A nanobody against a Myroides META domain-containing protein

The target is a META domain-containing protein from an unclassified Myroides: MKKLGLGIAVVCALITAGCKSQAVQSEQNQSQMTTPTKTFEIEGEWVLIDMKSHYMTDETLEDLFPVKIPFMVVDAKEMMIYGNNGCNVYRGPIKQLDEQRFILDKGVASTLKYCSGVKQTVYMQVLGEVKEYKVENDTLLLHSKDEKVYLKFKKSK

The starting binder is a nanobody, numbered sequentially along its chain: QVQLQESGGGLVQAGGSLRLSCAASGSISTIAIWDWDRQAPGKQRELVATIINPDNTIYADSVKGRFTISRDNAKNTVYLQMNSLKPEDTAVYYCNALQAVGINKVELYWGQGTQVTVSS

Modelled complex:
């Protein structure tokens, strides 16, 4: 008899169904994702529109940042921020991020160019003190737990 | 377009040494900040070392004194010399590069990662 070889050919066709590689690509995507894919409203690019520090009086953003208004990119997938602090580029890891908390790790780094009259250190100081965030209508508020210092941003796109 | 490629990972006994390299290719202005990050299985990615132009360095406490970051601008390459390796250093190591692109834009580039395994 009989060519059970035809059944083997059917089995080979089933084996070639594995050539659909779709499952492999799905597993590669899953293995490349170290955390669950979660969307946070803080994700994206943000341009500073207001700031309060411990020592500010009535300075405007133009007074503090005459060369360039600070901006921040939040990459929640990589748990990283980066941008420009008014003079220098910066980046740093995010230590904790959920629906309310935004806490940076130590190790935020920036370049060290001199820009006369730019208060980038005030921006970086407040950025290091924020603990919580809220997003409403393309406005991001980052603030300390007691809300005495904050950064407010508008989404840039 | 900048692309980063790590190399130099592998298996090593505890107490041993490895040197990682990360070479940048593509259209390159000066890289402002180079980092080495690592991610162990089941853990969050963590910063290991940073080098900021011209030669300022920052290290995580867990690697200070054992790891050294350096760079070669002529080769567009950053290095991580890892000495006195411990099983806790087992991870995938990633380089990344922050480049200023014009006055209003920065770009962050990541490498693919290289596995480092430290056996006891």
């Amino acid at each position: 008899m009989k060519k059970l070889g035809l059944g083997i050919a059917v089995v080979c066709a089933l084996i070639t169904a594995g050539c659909k590689s779709q499952a492999v690509q799905s597993e590669q995507n899953q293995s490349q994702m170290t955390t669950p894919t979660k969307t946070f409203e803080i994700e994206g690019e943000w341009v500073l529109i207001d700031m309060k520090s411990h020592y500010m009086t009535d300075e405007t953003l133009e007074d503090l940042f005459p060369v360039k208004i600070p901006f921040m990119v939040v990459d929640a997938k990589e748990m990283m921020i980066y941008g420009n602090n008014g003079c220098n580029v910066y980046r740093g890891p995010i230590k904790q991020l959920d629906e309310q908390r935004f806490i940076l790790d130590k190790g935020v780094a920036s370049t060290l160019k001199y820009c006369s009259g730019v208060k980038q250190t005030v921006y970086m100081q407040v950025l290091g003190e924020v603990k919580e965030y809220k997003v409403e209508n393309d406005t991001l508020l980052l603030h300390s737990k007691d809300e005495k210092v904050y950064l407010k941003f508008k989404k840039s796109k | 377009q900048v692309q980063l490629q790590e190399s130099g990972g592998g298996l090593v006994q505890a107490g041993g040494s490895l040197r990682l390299s990360c070479a940048a290719s593509g259209s390159i202005s000066t890289i402002a900040i180079w980092d080495w990050d690592r991610q162990a299985p089941g853990k969050q990615r963590e910063l290991v070392a940073t080098i900021i132009n011209p030669d300022n360095t920052i290290y995580a406490d867990s690697v200070k004194g054992r790891f050294t970051i350096s760079r070669d601008n002529a080769k567009n390459t950053v290095y991580l010399q890892m000495n006195s390796l411990k099983p806790e250093d087992t991870a995938v190591y990633y380089c990344n590069a922050l480049q200023a692109v014009g006055i209003n834009k920065v770009e962050l580039y990541w490498g693919q990662g290289t596995q480092v395994t430290v056996s006891s």

The nanobody sits across several target strands and their neighbouring loops. In its CDR3, L98, V106 and L108 cover a largely hydrophobic patch made of target F71, M80, Y82, G83 and V89, while I103 and N104 reach target K68. Binder I33 in CDR1 and I52 in CDR2 lie against the target loop around A109. Salt bridges join binder D35 to target R91 and binder R45 to target E78, and framework W110 rests on target E78 and M80.

All structures and binding effects here are computed and would need experiments to confirm them. Each variant is built on, and compared with, the best design so far, called the current lead.

1. N104F replaces a CDR3 asparagine that hydrogen-bonds to target K68. Per the model, binding moves downward relative to the starting design, which remains the current lead. No reliable pose emerges. Phenylalanine cannot make that hydrogen bond, which may explain the loss.

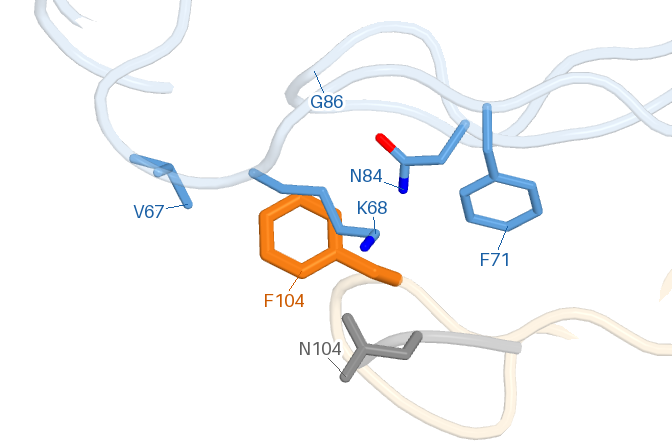
N104F laid onto the earlier pose near target V67, K68 and F71, with the old side chain gray, the new one orange and target residues blue. Here and below, any dashes link polar atoms that lie close in one sampled model; some don't hold up in repeat predictions, and the text doesn't count them.

2. I31D puts a negative charge at a CDR1 position with no consistent target contact. Under this change, predicted affinity falls, and I31 stays. The model cannot place the variant with confidence, and the contacts do not explain why.

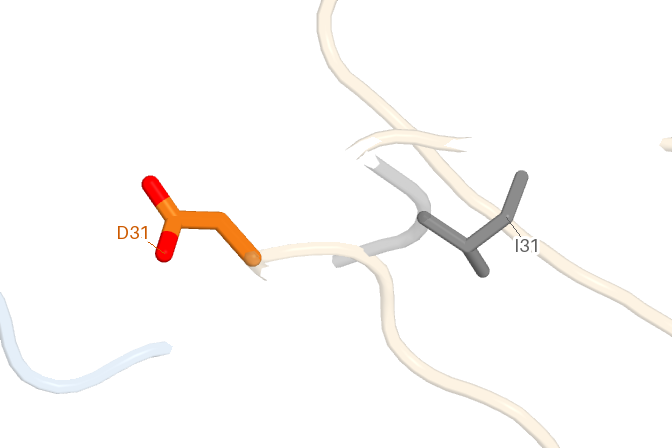
I31D laid onto the earlier pose, with no target residue close enough to draw.

3. I52S shrinks a CDR2 side chain that rests on target A109 and T111. The model suggests this variant may well bind more tightly, and it becomes the current lead. S52 hydrogen-bonds to the backbone of target S110, and the pose shifts: binder I33 gains target V89 and Y90, and binder L47 meets target P93. A small hydroxyl probably suits the loop's available backbone and lets the nanobody settle differently.

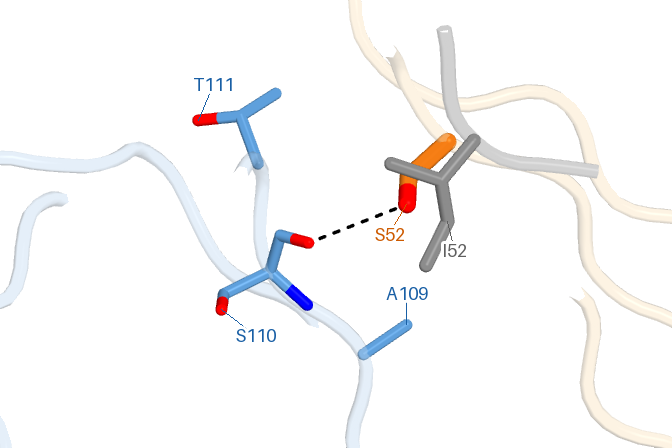
I52S beside target A109, S110 and T111.

4. I33L reshapes a CDR1 side chain that now contacts target V89, Y90, R91 and S110. The change is worth a look because it sharply impairs predicted binding, so I33 stays. No dependable pose is found. Leucine matches isoleucine in size but branches farther from the backbone, suggesting that shape matters here as well as hydrophobicity.

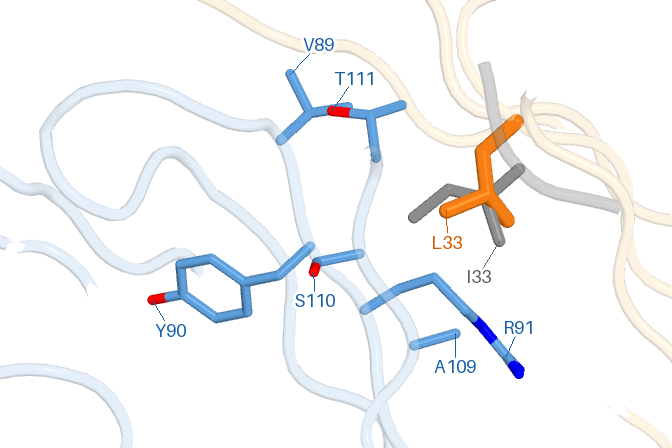
I33L among target V89, Y90, R91 and S110.

5. D35E lengthens the CDR1 acid that lies against target R91 and forms a salt bridge with it. Modelled binding moves downward, and the change is dropped. The variant's placement is uncertain. Since the charge is unchanged, the extra carbon may be more than this spot comfortably holds.

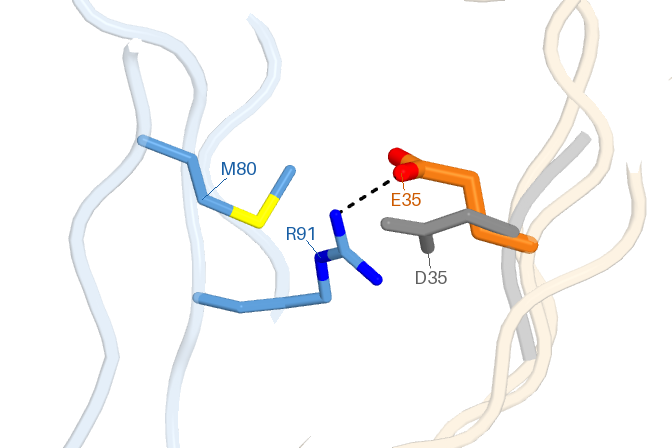
D35E near target M80 and R91.

6. P54S replaces a CDR2 proline resting on target L112. Predicted affinity declines, so the current lead keeps P54. The model settles on no clear pose. Serine offers less nonpolar surface and frees the backbone, and either could weaken the loop's fit.

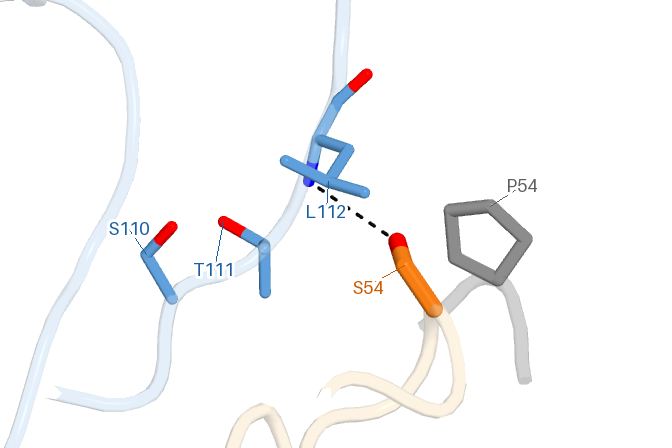
P54S near target S110, T111 and L112.

7. V106Y enlarges the CDR3 residue nestled among target F71, Y82, G83 and V89. By the prediction, this variant may well bind far less tightly, and it is set aside. It has no trustworthy pose. The hollow that takes a valine is probably too small for a tyrosine ring.

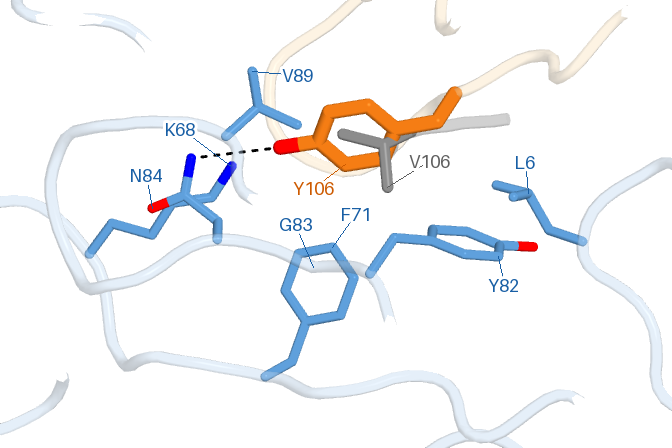
V106Y among target F71, Y82, G83 and V89.

8. L108M gives a more flexible side chain to a CDR3 position touching target Y82. It merits a look because it improves predicted binding, and it joins I52S in the current lead. M108 still lies on target Y82, while binder L98 gains target Y90. The unbranched methionine may let its neighbours pack more closely.

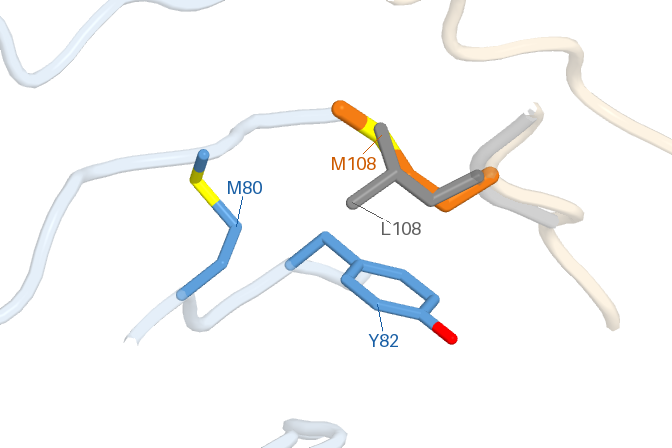
L108M near target M80 and Y82, with the old binder laid onto the new pose.

9. I31D returns, now alongside S52 and M108, and I31 still has no regular partner on the target. Per the model, binding drops steeply, and the current lead stands. Again no pose is reliable. With no contact to lose, the cost may lie in the shape of CDR1 or in the added charge.

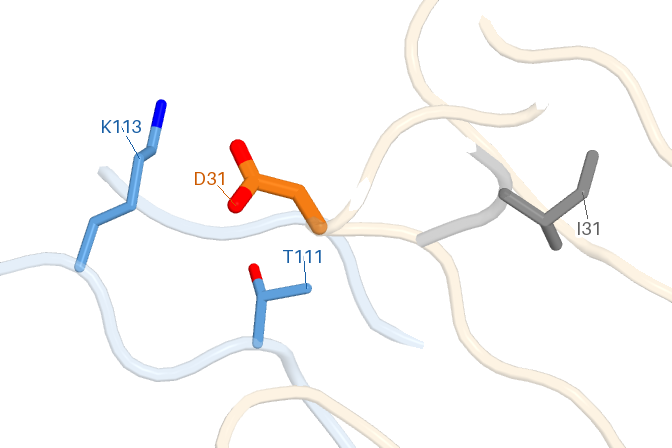
I31D laid onto the earlier pose near target T111 and K113.

10. A100E extends a CDR3 residue that only grazes target V89. Predicted affinity moves upward, and the change is carried forward. E100 now packs against target V89, plausibly through the nonpolar stem of its side chain. Nearby target lysines may welcome the charge, although no salt bridge appears.

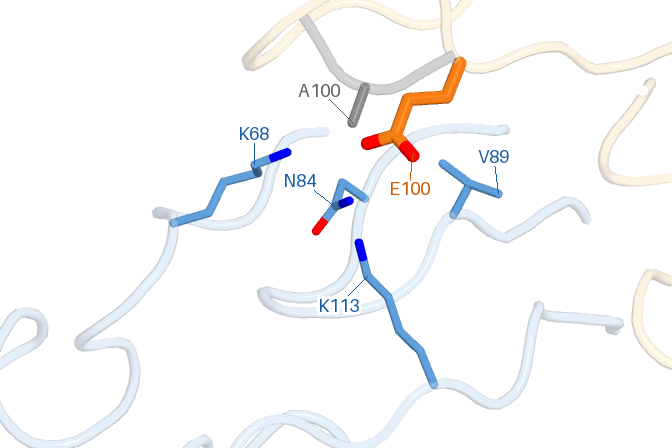
A100E near target K68, N84, V89 and K113.

11. L98G removes a CDR3 side chain that spans target Y82, V89, Y90 and R91. The model indicates that this variant may well bind much more weakly, so L98 is retained. No convincing pose remains. Glycine probably leaves a hole in the middle of the interface and loosens the loop.

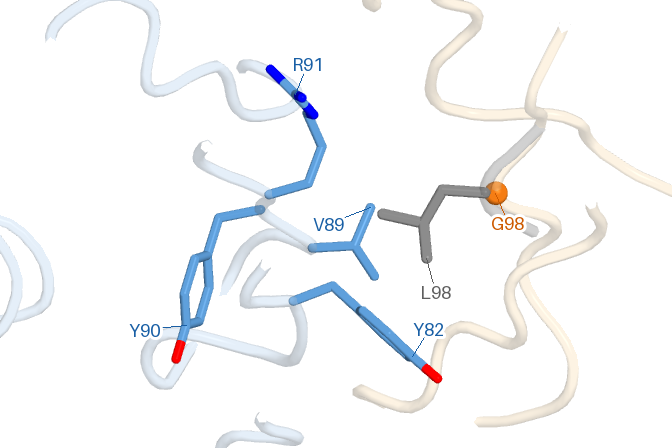
L98G laid onto the earlier pose beside target Y82, V89, Y90 and R91.

12. N53Y places an aromatic ring at a CDR2 position that just brushes target T111 and L112. It is instructive because it leaves predicted binding about the same, and the current lead keeps N53. Y53 lies on target T111 and K113, and its backbone hydrogen-bonds to that of target L112. Binder T50 gains a hydrogen bond to target R91, but binder I33 loses target A109. These gains and losses may roughly cancel.

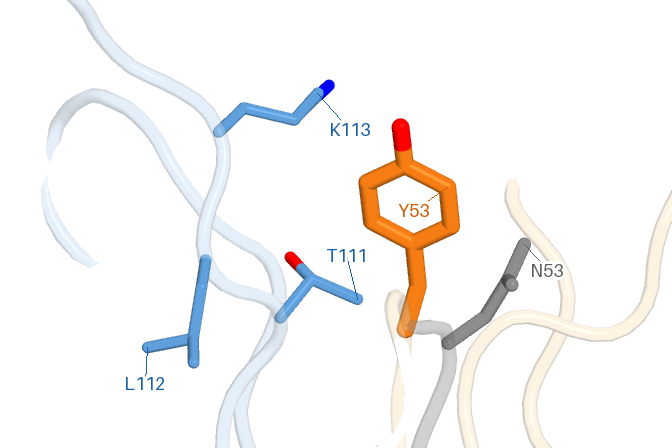
N53Y beside target T111, L112 and K113.

13. D35Y swaps the acid paired with target R91 for an aromatic residue. Computed binding moves downward, and D35 stays. Y35 presses against target M80 and R91, and binder M108 also reaches target M80, but the salt bridge is gone. The added packing apparently does not repay placing a bulky, uncharged group beside the arginine.

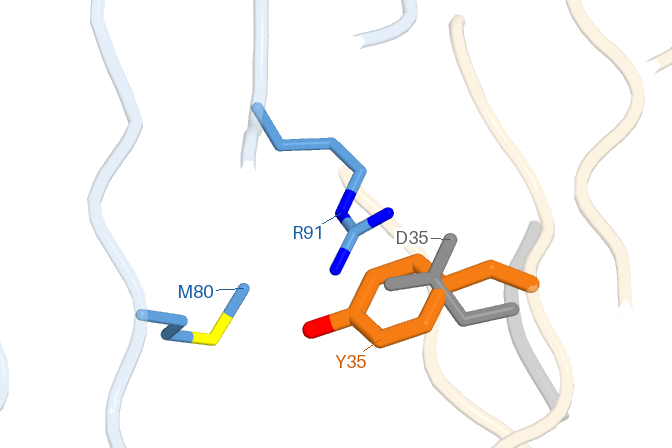
D35Y near target M80 and R91.

14. D35G removes that same side chain, still salt-bridged to target R91, altogether. Predicted affinity rises, and this variant becomes the current lead. G35 hardly touches target R91, and binder L98 loses contact with it. However, the arginine now forms a salt bridge with binder D37 and a hydrogen bond with binder N96. Glycine seems to open a path to these partners, which the larger glutamate and tyrosine would not.

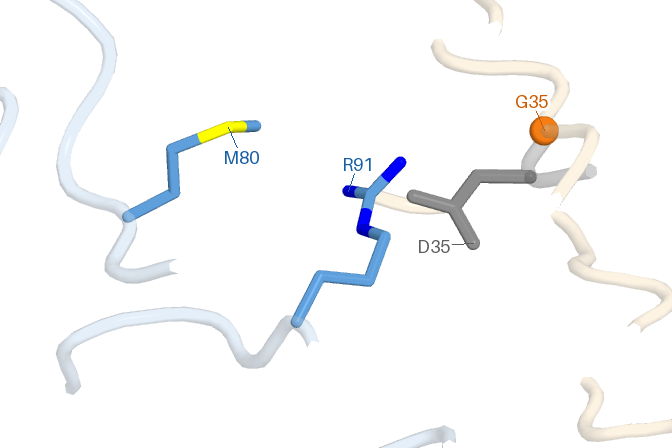
D35G near target M80 and R91.

15. N53Q and I103W arrive together. In CDR2, N53 only skims target T111 and L112, while in CDR3, I103 no longer holds a steady target contact. By the model, this variant may well bind more tightly, and both changes are kept. W103 lies against target V67 and K68, with a backbone hydrogen bond to the lysine. Q53 merely grazes target L112, and binder N56 gains a hydrogen bond to the backbone of target S110. The broad tryptophan ring is a plausible contributor, but neither change is tested alone, so the credit cannot be divided.

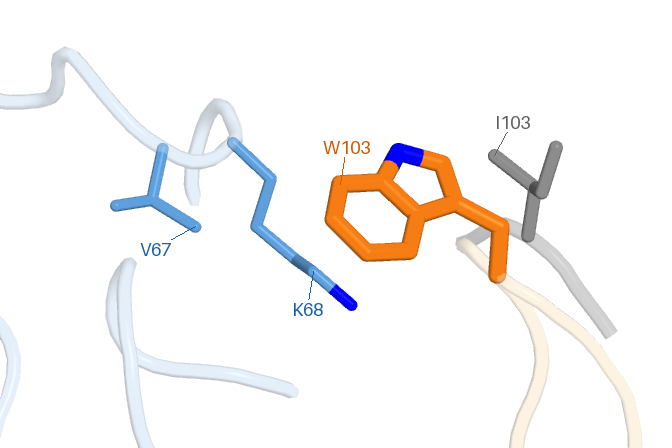
I103W beside target V67 and K68.

The best design overall carries D35G, I52S, N53Q, A100E, I103W and L108M. It is predicted to bind far better than the start, with a confidently modelled interface.

Its sequence is: QVQLQESGGGLVQAGGSLRLSCAASGSISTIAIWGWDRQAPGKQRELVATISQPDNTIYADSVKGRFTISRDNAKNTVYLQMNSLKPEDTAVYYCNALQEVGWNKVEMYWGQGTQVTVSS

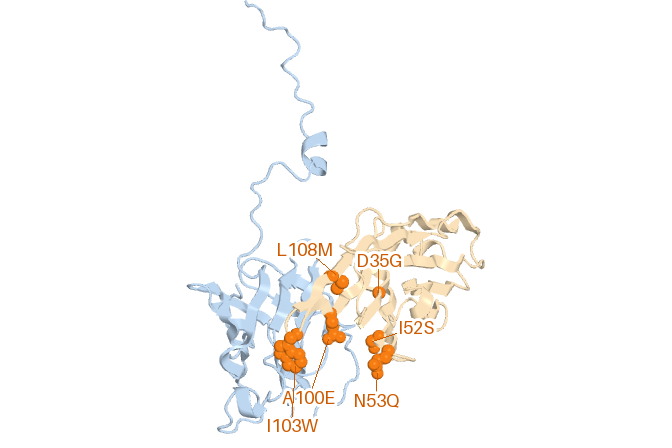
The final complex, with the target pale blue, the binder pale orange and the changed side chains as orange spheres.

The predictions favor a closely fitted hydrophobic core over target F71, Y82, V89 and Y90: isoleucine at binder position 33, leucine at 98, compact valine at 106 and flexible methionine at 108. Target R91 appears best served by leaving room at binder position 35 so that it reaches binder D37 and N96. Binder R45 keeps its salt bridge to target E78.

Around that core, the model favors a small hydrogen-bonding residue at binder position 52 for the backbone of target S110, proline at 54, glutamate at 100 against target V89, and asparagine over phenylalanine at 104. Tryptophan at 103, facing target V67 and K68, is supported only together with Q53. The predictions argue against added bulk at binder positions 35 and 106, stripping the side chain from 98, altered branching at 33, and aspartate at 31.